Side chains at the interface of a minibinder and an N-acetyltransferase domain

The target is an N-acetyltransferase domain-containing protein, and the surface covered by the binder is assembled from helices, strands and the loops between them. It mixes aromatic and aliphatic side chains with charged ones, and offers exposed backbone for hydrogen bonding.

The target sequence is: MSIQLATSNDLEWVNNHYESIGFVPSDLTRDTVAIITYNNEYAGVGRLVQIDENTIEMGGIFILPKFRGLQLAGELVSFLVQTAKKLQILNVYCLPFEELENFYKKYGYTEVDTTKEVVHPIILKKYNWCLENYDKHVLLFKL

The starting design is a minibinder of 75 residues: PRWKRRNALAREAAEPYVREFRRRVRASDADRLPLYFDFTVRDDDGDEFFVIATLTWKRGEPIELLFFGPGPSIG

Folding the sequences together gives this model.
Amino acid sequence: MSIQLATSNDLEWVNNHYESIGFVPSDLTRDTVAIITYNNEYAGVGRLVQIDENTIEMGGIFILPKFRGLQLAGELVSFLVQTAKKLQILNVYCLPFEELENFYKKYGYTEVDTTKEVVHPIILKKYNWCLENYDKHVLLFKL
Amino acid sequence: PRWKRRNALAREAAEPYVREFRRRVRASDADRLPLYFDFTVRDDDGDEFFVIATLTWKRGEPIELLFFGPGPSIG
Repeated sequence: MSIQLATSNDLEWVNNHYESIGFVPSDLTRDTVAIITYNNEYAGVGRLVQIDENTIEMGGIFILPKFRGLQLAGELVSFLVQTAKKLQILNVYCLPFEELENFYKKYGYTEVDTTKEVVHPIILKKYNWCLENYDKHVLLFKL
Repeated sequence: PRWKRRNALAREAAEPYVREFRRRVRASDADRLPLYFDFTVRDDDGDEFFVIATLTWKRGEPIELLFFGPGPSIG
């Protein structure tokens, strides 16, 4: 098992997966993409999307079904959290489904109260869209 | 590729925002400007997709248009 930052050679594989689940593809000029490999196979992907100089969204966490149950999502999230800290970004958000609350809390995320804290407009637009368009409740988390 | 076509359609749909933003930049004495917006686009298959966007400018630099998708984080 290893985790490495994606390069242009990895991007086709990454974006085939993101497009297949309805996500916007990644652009390495803007996104930091991490790939986790297991037994020399691509096993999962996650990303930090740069919103502006002070704000990123961690998301797009995806482990292939054949590699689930090996705790690879946790390794990937841990790597992305440490990467975000190395970048010294002030505001790191994620938008998990409610059922993943305890998973993301393990990595230092806490829920934002939007009535008490100013949140980047792009993050708010994404959060509100998620609340309106998914049957599952979505949380607004900040590192 | 589906996103290349959707990106082109989104850029077309964003043109009114780009034109207004250019007017704001020309009229402003600020060193930087942001504009945050969103819209829905219908693709060639008749399916709608939602776009979240920024227009940003810093003095001495070209205007930048960036798109963001509306997906949740999945672990």

Every structure and outcome here is computed rather than measured, with effects judged by how a structure prediction model scores one interface against another. All substitutions are in the binder. Each mutant is built on and compared with the baseline, the best design so far, and its substitutions are kept only if it ranks higher.

What happens with valine in place of Arg2 and leucine in place of Phe50? The mutant ranks lower than the starting design. Arg2, in the binder's helix, only grazes target Glu19, while Phe50, on the second strand, rests against target Trp129. Leucine offers no flat ring to that tryptophan, which may matter, but the mutant cannot be placed reliably on the target, so its contacts are unknown.

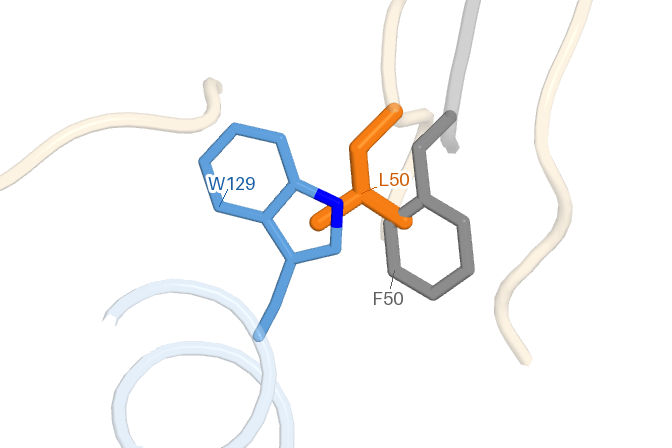
Leucine in place of Phe50 beside target Trp129, with the old side chain gray, the new one orange and the target's residues blue. Here and below, any dashes link polar atoms that lie close in one sampled model; the text follows the consensus of the predictions, so the two can differ.

How does the design fare with isoleucine in place of Leu66 and glutamate in place of Phe68? Predicted affinity falls sharply, and no dependable binding mode emerges. On the third strand, Leu66 merely brushes target Arg30, whereas Phe68 lies against target Arg30, Val49, Ile51 and Ile122. Putting a charge into this largely nonpolar patch is the likelier cost, although the substitutions are not tested separately.

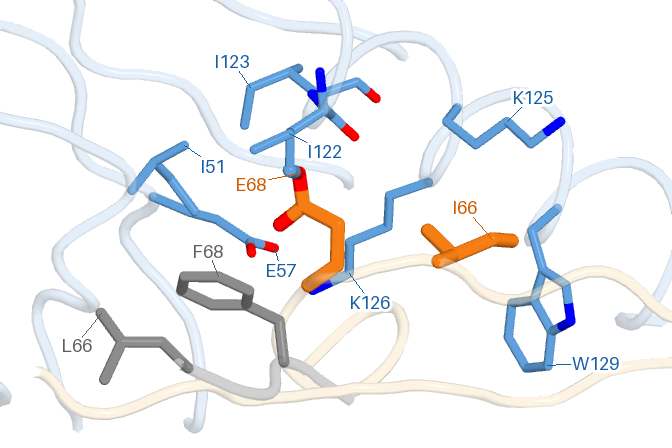
Glutamate in place of Phe68 and isoleucine in place of Leu66, with target residues including Ile51, Glu57 and Ile122.

What if serine stands in place of both Phe37 and Lys58? This mutant is far inferior by the score, and its position on the target is uncertain. In the baseline, these strand residues make only glancing contact, Phe37 with target Lys125 and Lys58 with target Glu53. Such contacts do not explain so large a loss; the side chains may instead support the binder's own fold.

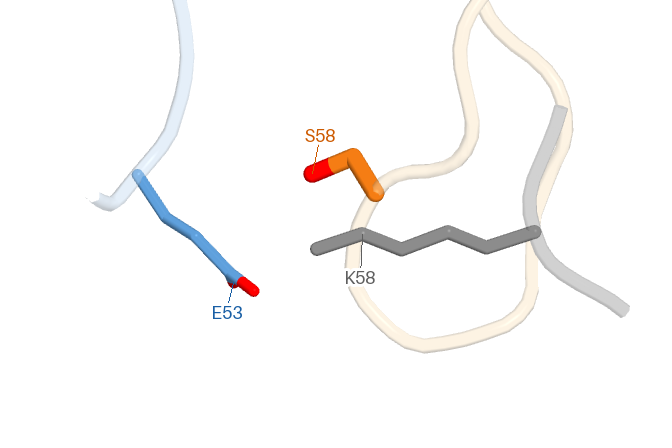
Serine in place of Lys58 near target Glu53, with the mutant laid onto the baseline's pose.

What follows from proline in place of Asp38 and lysine in place of Gly75? The result is a much poorer predicted binder with no settled placement. Asp38, on the first strand, forms a salt bridge with target Lys125, and proline both removes the charge and tends to disrupt strands. Terminal Gly75 sits at the edge of target Ile61, Leu100 and Tyr104, where a long charged side chain may also fit badly.

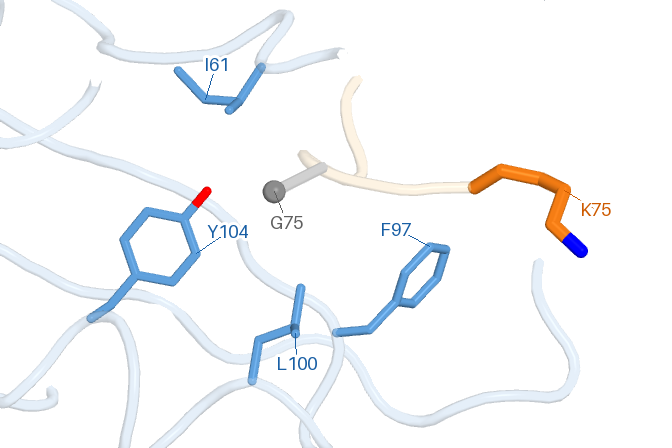
Lysine in place of Gly75, overlaid on the baseline's pose near target Ile61, Phe97, Leu100 and Tyr104.

Where does a mutant rank with tyrosine in place of Arg32 and valine in place of Gly69? It ranks far lower, and its contacts cannot be read with confidence. Tyrosine cannot reproduce the salt bridge between Arg32, on the first strand, and target Glu53. Gly69 lies in the binder's terminal loop, just reaching target Val24 and Lys126, and valine could crowd this spot or restrict the backbone.

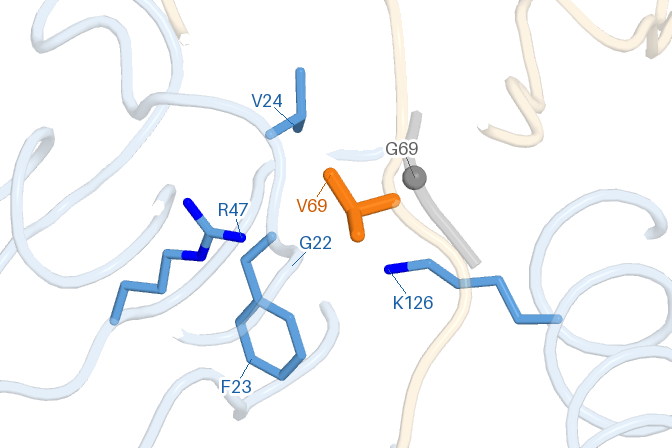
Valine in place of Gly69 among target residues including Phe23, Val24 and Lys126.

What is the effect of asparagine in place of Arg2 and aspartate in place of Phe37? Predicted affinity falls. Arg2 and Phe37 have only marginal contact with target Glu19 and Lys125, respectively. Aspartate might in principle pair with that lysine, but the modelled complex is too uncertain to show it, and the contacts leave the loss unexplained.

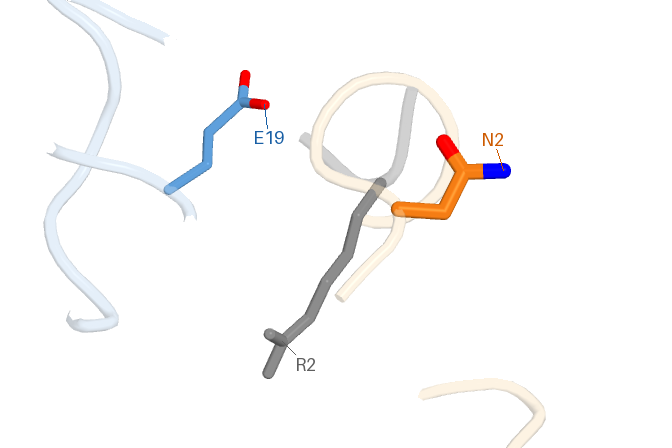
Asparagine in place of Arg2 beside target Glu19.

How about leucine in place of Trp3 and serine in place of Pro72? By the score, this pair is far inferior, and the binder has no clear seat. Trp3 spreads from the helix over target Glu19, Val24 and Pro25, while Pro72, in the terminal loop, nestles against target Phe97, Cys130 and Tyr134. Both substitutions shed nonpolar surface, and serine probably loosens the loop as well.

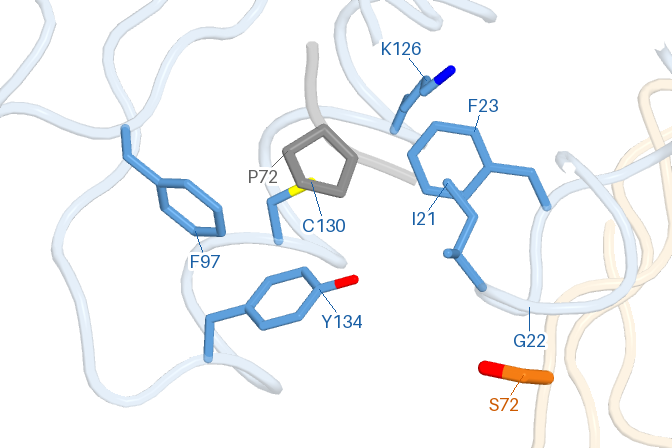
Serine in place of Pro72, laid onto the baseline's pose, with target residues including Phe97, Cys130 and Tyr134.

What comes of tyrosine in place of Trp3 together with aspartate in place of Phe37? The mutant is a poorer predicted binder. Tyrosine keeps an aromatic ring available for target Glu19, Val24 and Pro25, though a smaller one. With no trustworthy placement, and with aspartate at position 37 already seen in another losing pair, the loss cannot be assigned to ring size.

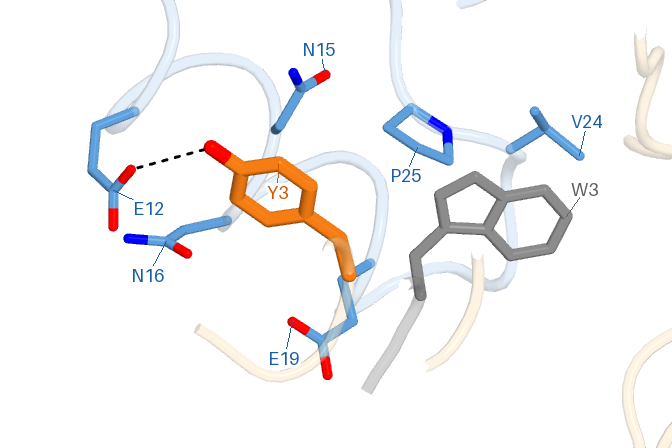
Tyrosine in place of Trp3 near target residues including Glu19, Val24 and Pro25.

And if aspartate in place of Phe37 comes with isoleucine in place of Thr54? Predicted affinity falls steeply, leaving the binding mode unresolved. Thr54, on the second strand, presses against target Ile122. The other mutants carrying Asp37 lose less, which suggests that the bulkier isoleucine adds a penalty despite its nonpolar neighbour.

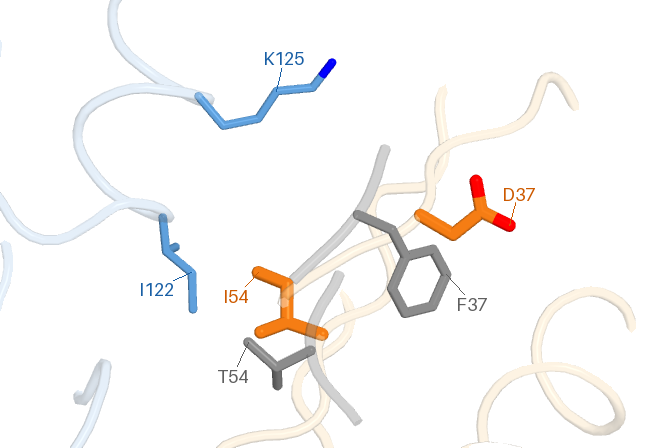
Isoleucine in place of Thr54 and aspartate in place of Phe37, with target Ile122 and Lys125.

What do glutamine in place of Arg32 and glutamate in place of Asp38 do? Together they rank far lower, without a reliable complex to inspect. Glutamine gives up the charge that pairs with target Glu53, and glutamate keeps the charge facing target Lys125 but on a longer arm. Either salt bridge, or both, could account for the drop.

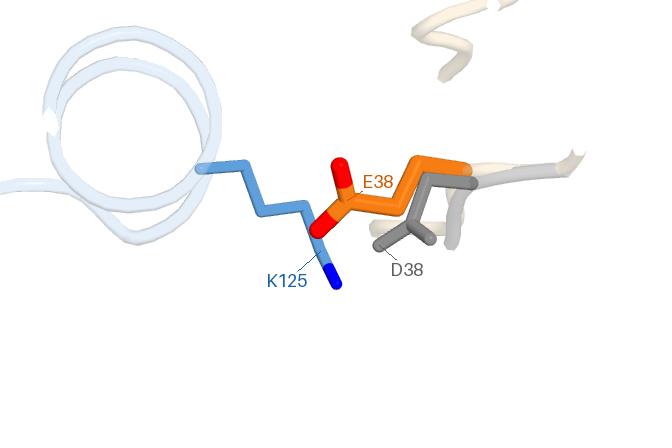
Glutamate in place of Asp38 beside target Lys125, with the mutant overlaid on the baseline's pose.

How does the binder respond to tryptophan in place of Ile52 and tyrosine in place of Pro70? It becomes a far poorer predicted binder, of uncertain orientation. Ile52, on the second strand, fits against Ile122, Lys125 and Lys126 of a target helix, and Pro70, in the loop, meets target Trp129. Large aromatic rings may simply lack room along that helix.

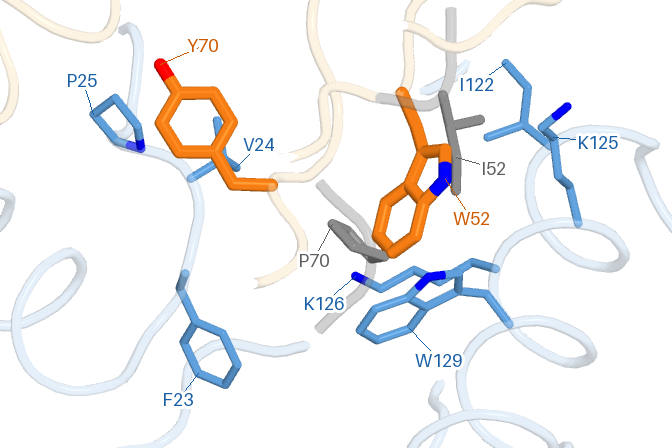
Tryptophan in place of Ile52 and tyrosine in place of Pro70, with target residues including Ile122, Lys125, Lys126 and Trp129.

What happens with histidine in place of Phe50 and valine in place of Ile74? Predicted affinity rises greatly, and both substitutions enter the baseline. Histidine keeps the contact with target Trp129 using a smaller, more polar ring. In the loop, Ile74 makes a backbone hydrogen bond with target Ile61, whereas Val74 settles against target Pro96 and Tyr104, perhaps because the shorter side chain fits more easily. The gain comes despite the loss of a hydrogen bond from the backbone of binder Phe67 to target Arg30, and neither substitution can claim it alone.

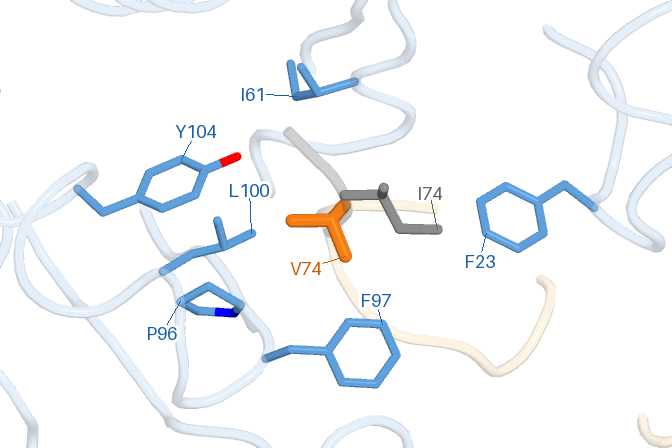
Valine in place of Ile74 among target residues including Phe23, Ile61, Pro96 and Tyr104.

Where does the design land with glutamate in place of His50 and leucine in place of Phe67? It ranks far lower than the new baseline and cannot be positioned with confidence. Glutamate takes away the ring lying against target Trp129, a plausible cost. Phe67, on the third strand, only skims target Val24, though its replacement could affect the binder's fold.

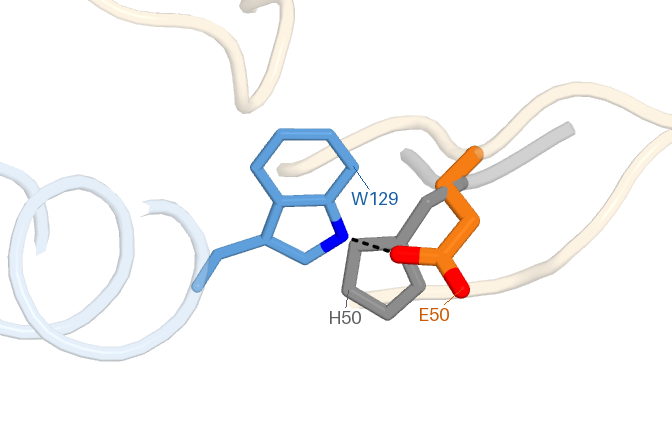
Glutamate in place of His50 beside target Trp129.

What results from methionine in place of Tyr36 and phenylalanine in place of Val74? The mutant is greatly inferior by the score, with no well-defined complex. Tyr36, on the first strand, covers target His120, Pro121 and Ile122, and flexible methionine may cover them less well. Phenylalanine may also be too large for valine's place by target Pro96 and Tyr104.

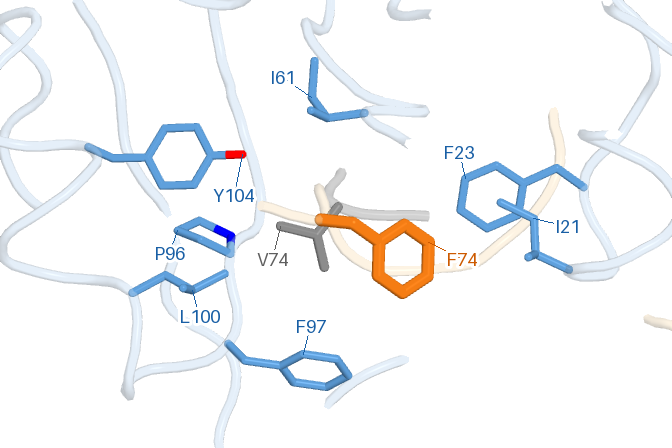
Phenylalanine in place of Val74, with target residues including Ile61, Pro96 and Tyr104.

What if phenylalanine in place of Val74 is paired with asparagine in place of Tyr36? Predicted affinity again falls a long way, but here the new contacts can be read. Asn36 still meets target Pro121 and Ile122 but loses His120, and Phe74 lies against target Phe23 and Phe97 instead of Pro96 and Tyr104. Both mutants with Phe74 also remove the ring at position 36, so the two possible costs remain entangled.

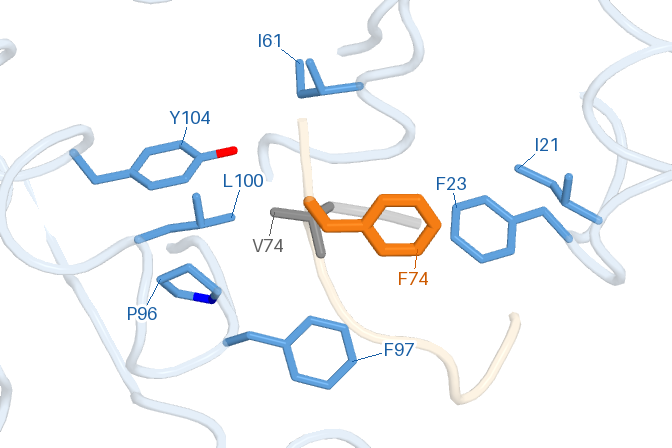
Phenylalanine in place of Val74, with target residues including Phe23, Pro96 and Phe97.

How do phenylalanine in place of His50 and arginine in place of Glu64 compare with the baseline? They make a poorer predicted binder. Phe50 contacts target Trp129 as histidine does, and Arg64, on the third strand, grazes target Thr29 as well as the Arg30 that glutamate brushes. The backbone of binder Phe67 regains its hydrogen bond to target Arg30, while binder Arg32 loses its salt bridge to target Glu53. This fits a preference for histidine, but a positive charge near target Arg30 could also be responsible.

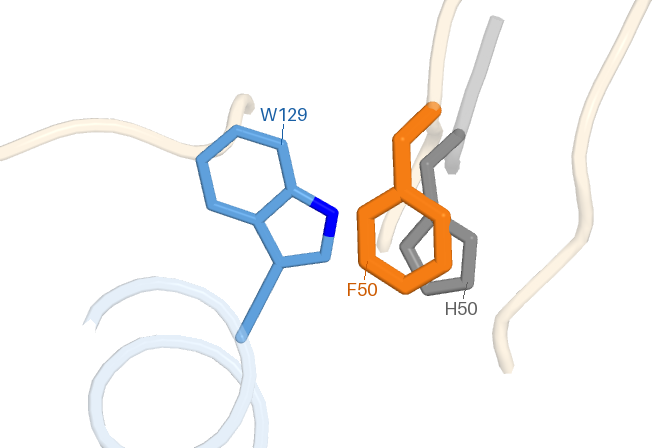
Phenylalanine in place of His50 beside target Trp129.

What follows from tyrosine in place of Asn7 and serine in place of Thr54? This mutant ranks higher and becomes the baseline, carrying both substitutions forward. Asn7, in the helix, has no consistent target contact, while tyrosine just reaches target Val24 and Pro25. Serine touches target Ile122 more lightly than threonine does. A preference for a small residue at position 54 would agree with the earlier isoleucine result, but these faint contacts do not settle the cause.

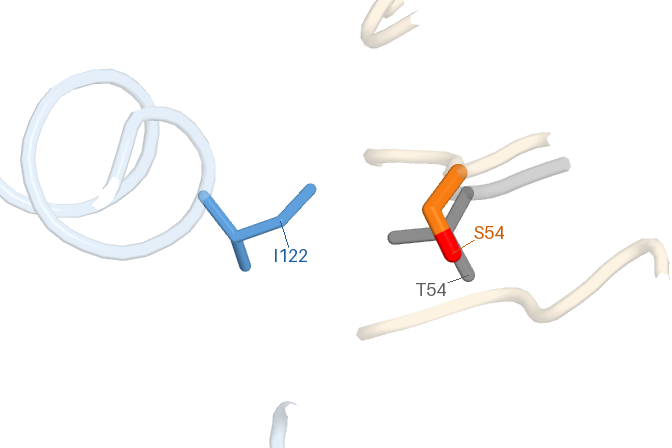
Serine in place of Thr54 beside target Ile122.

What is the effect of glutamate in place of Phe67 and tyrosine in place of Pro70? The pair is far inferior by the score and yields no credible placement. Phe67 now lightly touches target Arg30, yet offering that arginine an acidic partner brings no net benefit. Tyrosine again replaces the proline against target Trp129, and its presence in two large losses hints that the loop needs a compact, rigid residue here.

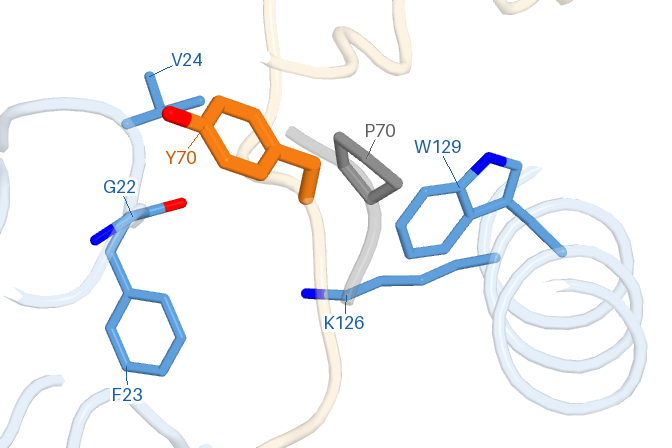
Tyrosine in place of Pro70 near target residues including Phe23, Lys126 and Trp129.

How does the design fare with leucine in place of Pro72 and tryptophan in place of Val74? It ranks far lower. Leu72 keeps proline's contacts and adds target Leu95 and Val138. Val74 in this baseline rests against target Phe23 and Ile61 and shares a backbone hydrogen bond with Ile61, but Trp74 retains only Phe23. Between the two, binder Ser73 loses its hydrogen bond to target Glu57 and its backbone pairing with target Leu95. In the helix, binder Arg2 gains contact with target Glu19, and binder Trp3 trades target Val24 for Asn15. The added bulk seems to displace the loop, at a cost the new contacts do not repay.

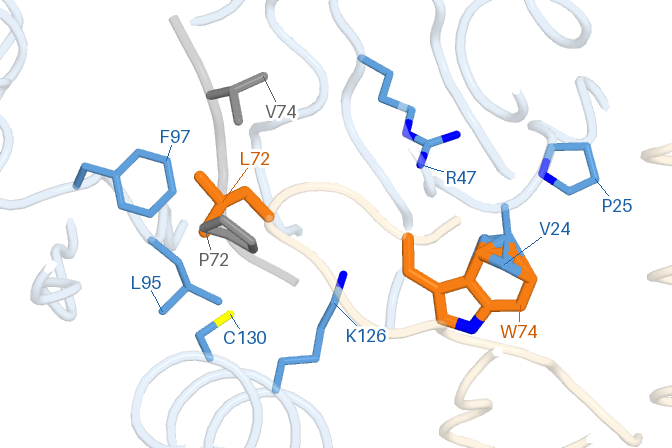
Leucine in place of Pro72 and tryptophan in place of Val74, with target residues including Leu95, Phe97 and Cys130.

The best design overall carries Tyr7, His50, Ser54 and Val74, ranks far higher than the start and has a confidently predicted interface. Its sequence is: PRWKRRYALAREAAEPYVREFRRRVRASDADRLPLYFDFTVRDDDGDEFHVIASLTWKRGEPIELLFFGPGPSVG

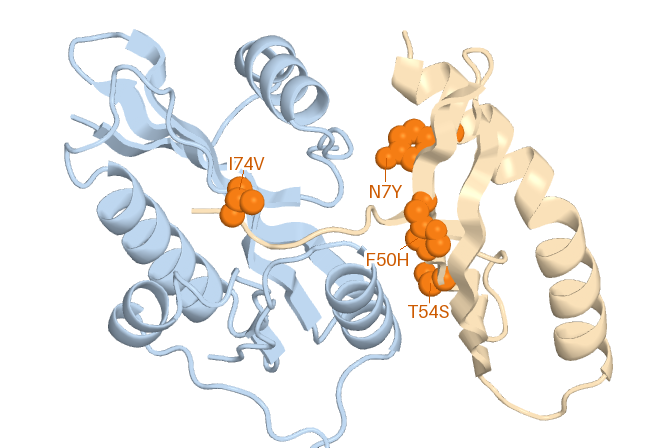
The whole final complex, with the target pale blue, the binder pale orange and the side chains that differ from the start as orange spheres.

The predictions favor a compact terminal loop on the binder: Gly69 with a backbone hydrogen bond to target Lys126, Pro70 against target Trp129, Pro72 among target Phe97, Cys130 and Tyr134, and a small branched Val74 by target Phe23 and Ile61. Within that loop, Ser73 supplies hydrogen bonds to target Glu57 and to the backbone of target Met58 and Leu95.

Along the binder's strands, they favor aromatic Tyr36 and Phe68 and aliphatic Ile52 around target Ile122, a small residue at position 54, and a ring, probably histidine, at position 50 facing target Trp129. Binder Arg32 and Asp38 provide charges opposite target Glu53 and Lys125, and from the helix Trp3, with Tyr7 nearby, covers target Val24 and Pro25. Since substitutions come in pairs, each preference is an inference. Taken together, the predictions argue against enlarging the loop residues, putting charge into nonpolar contacts, disturbing the salt bridges, and replacing binder Phe37 or Phe67 merely because they make little contact with the target.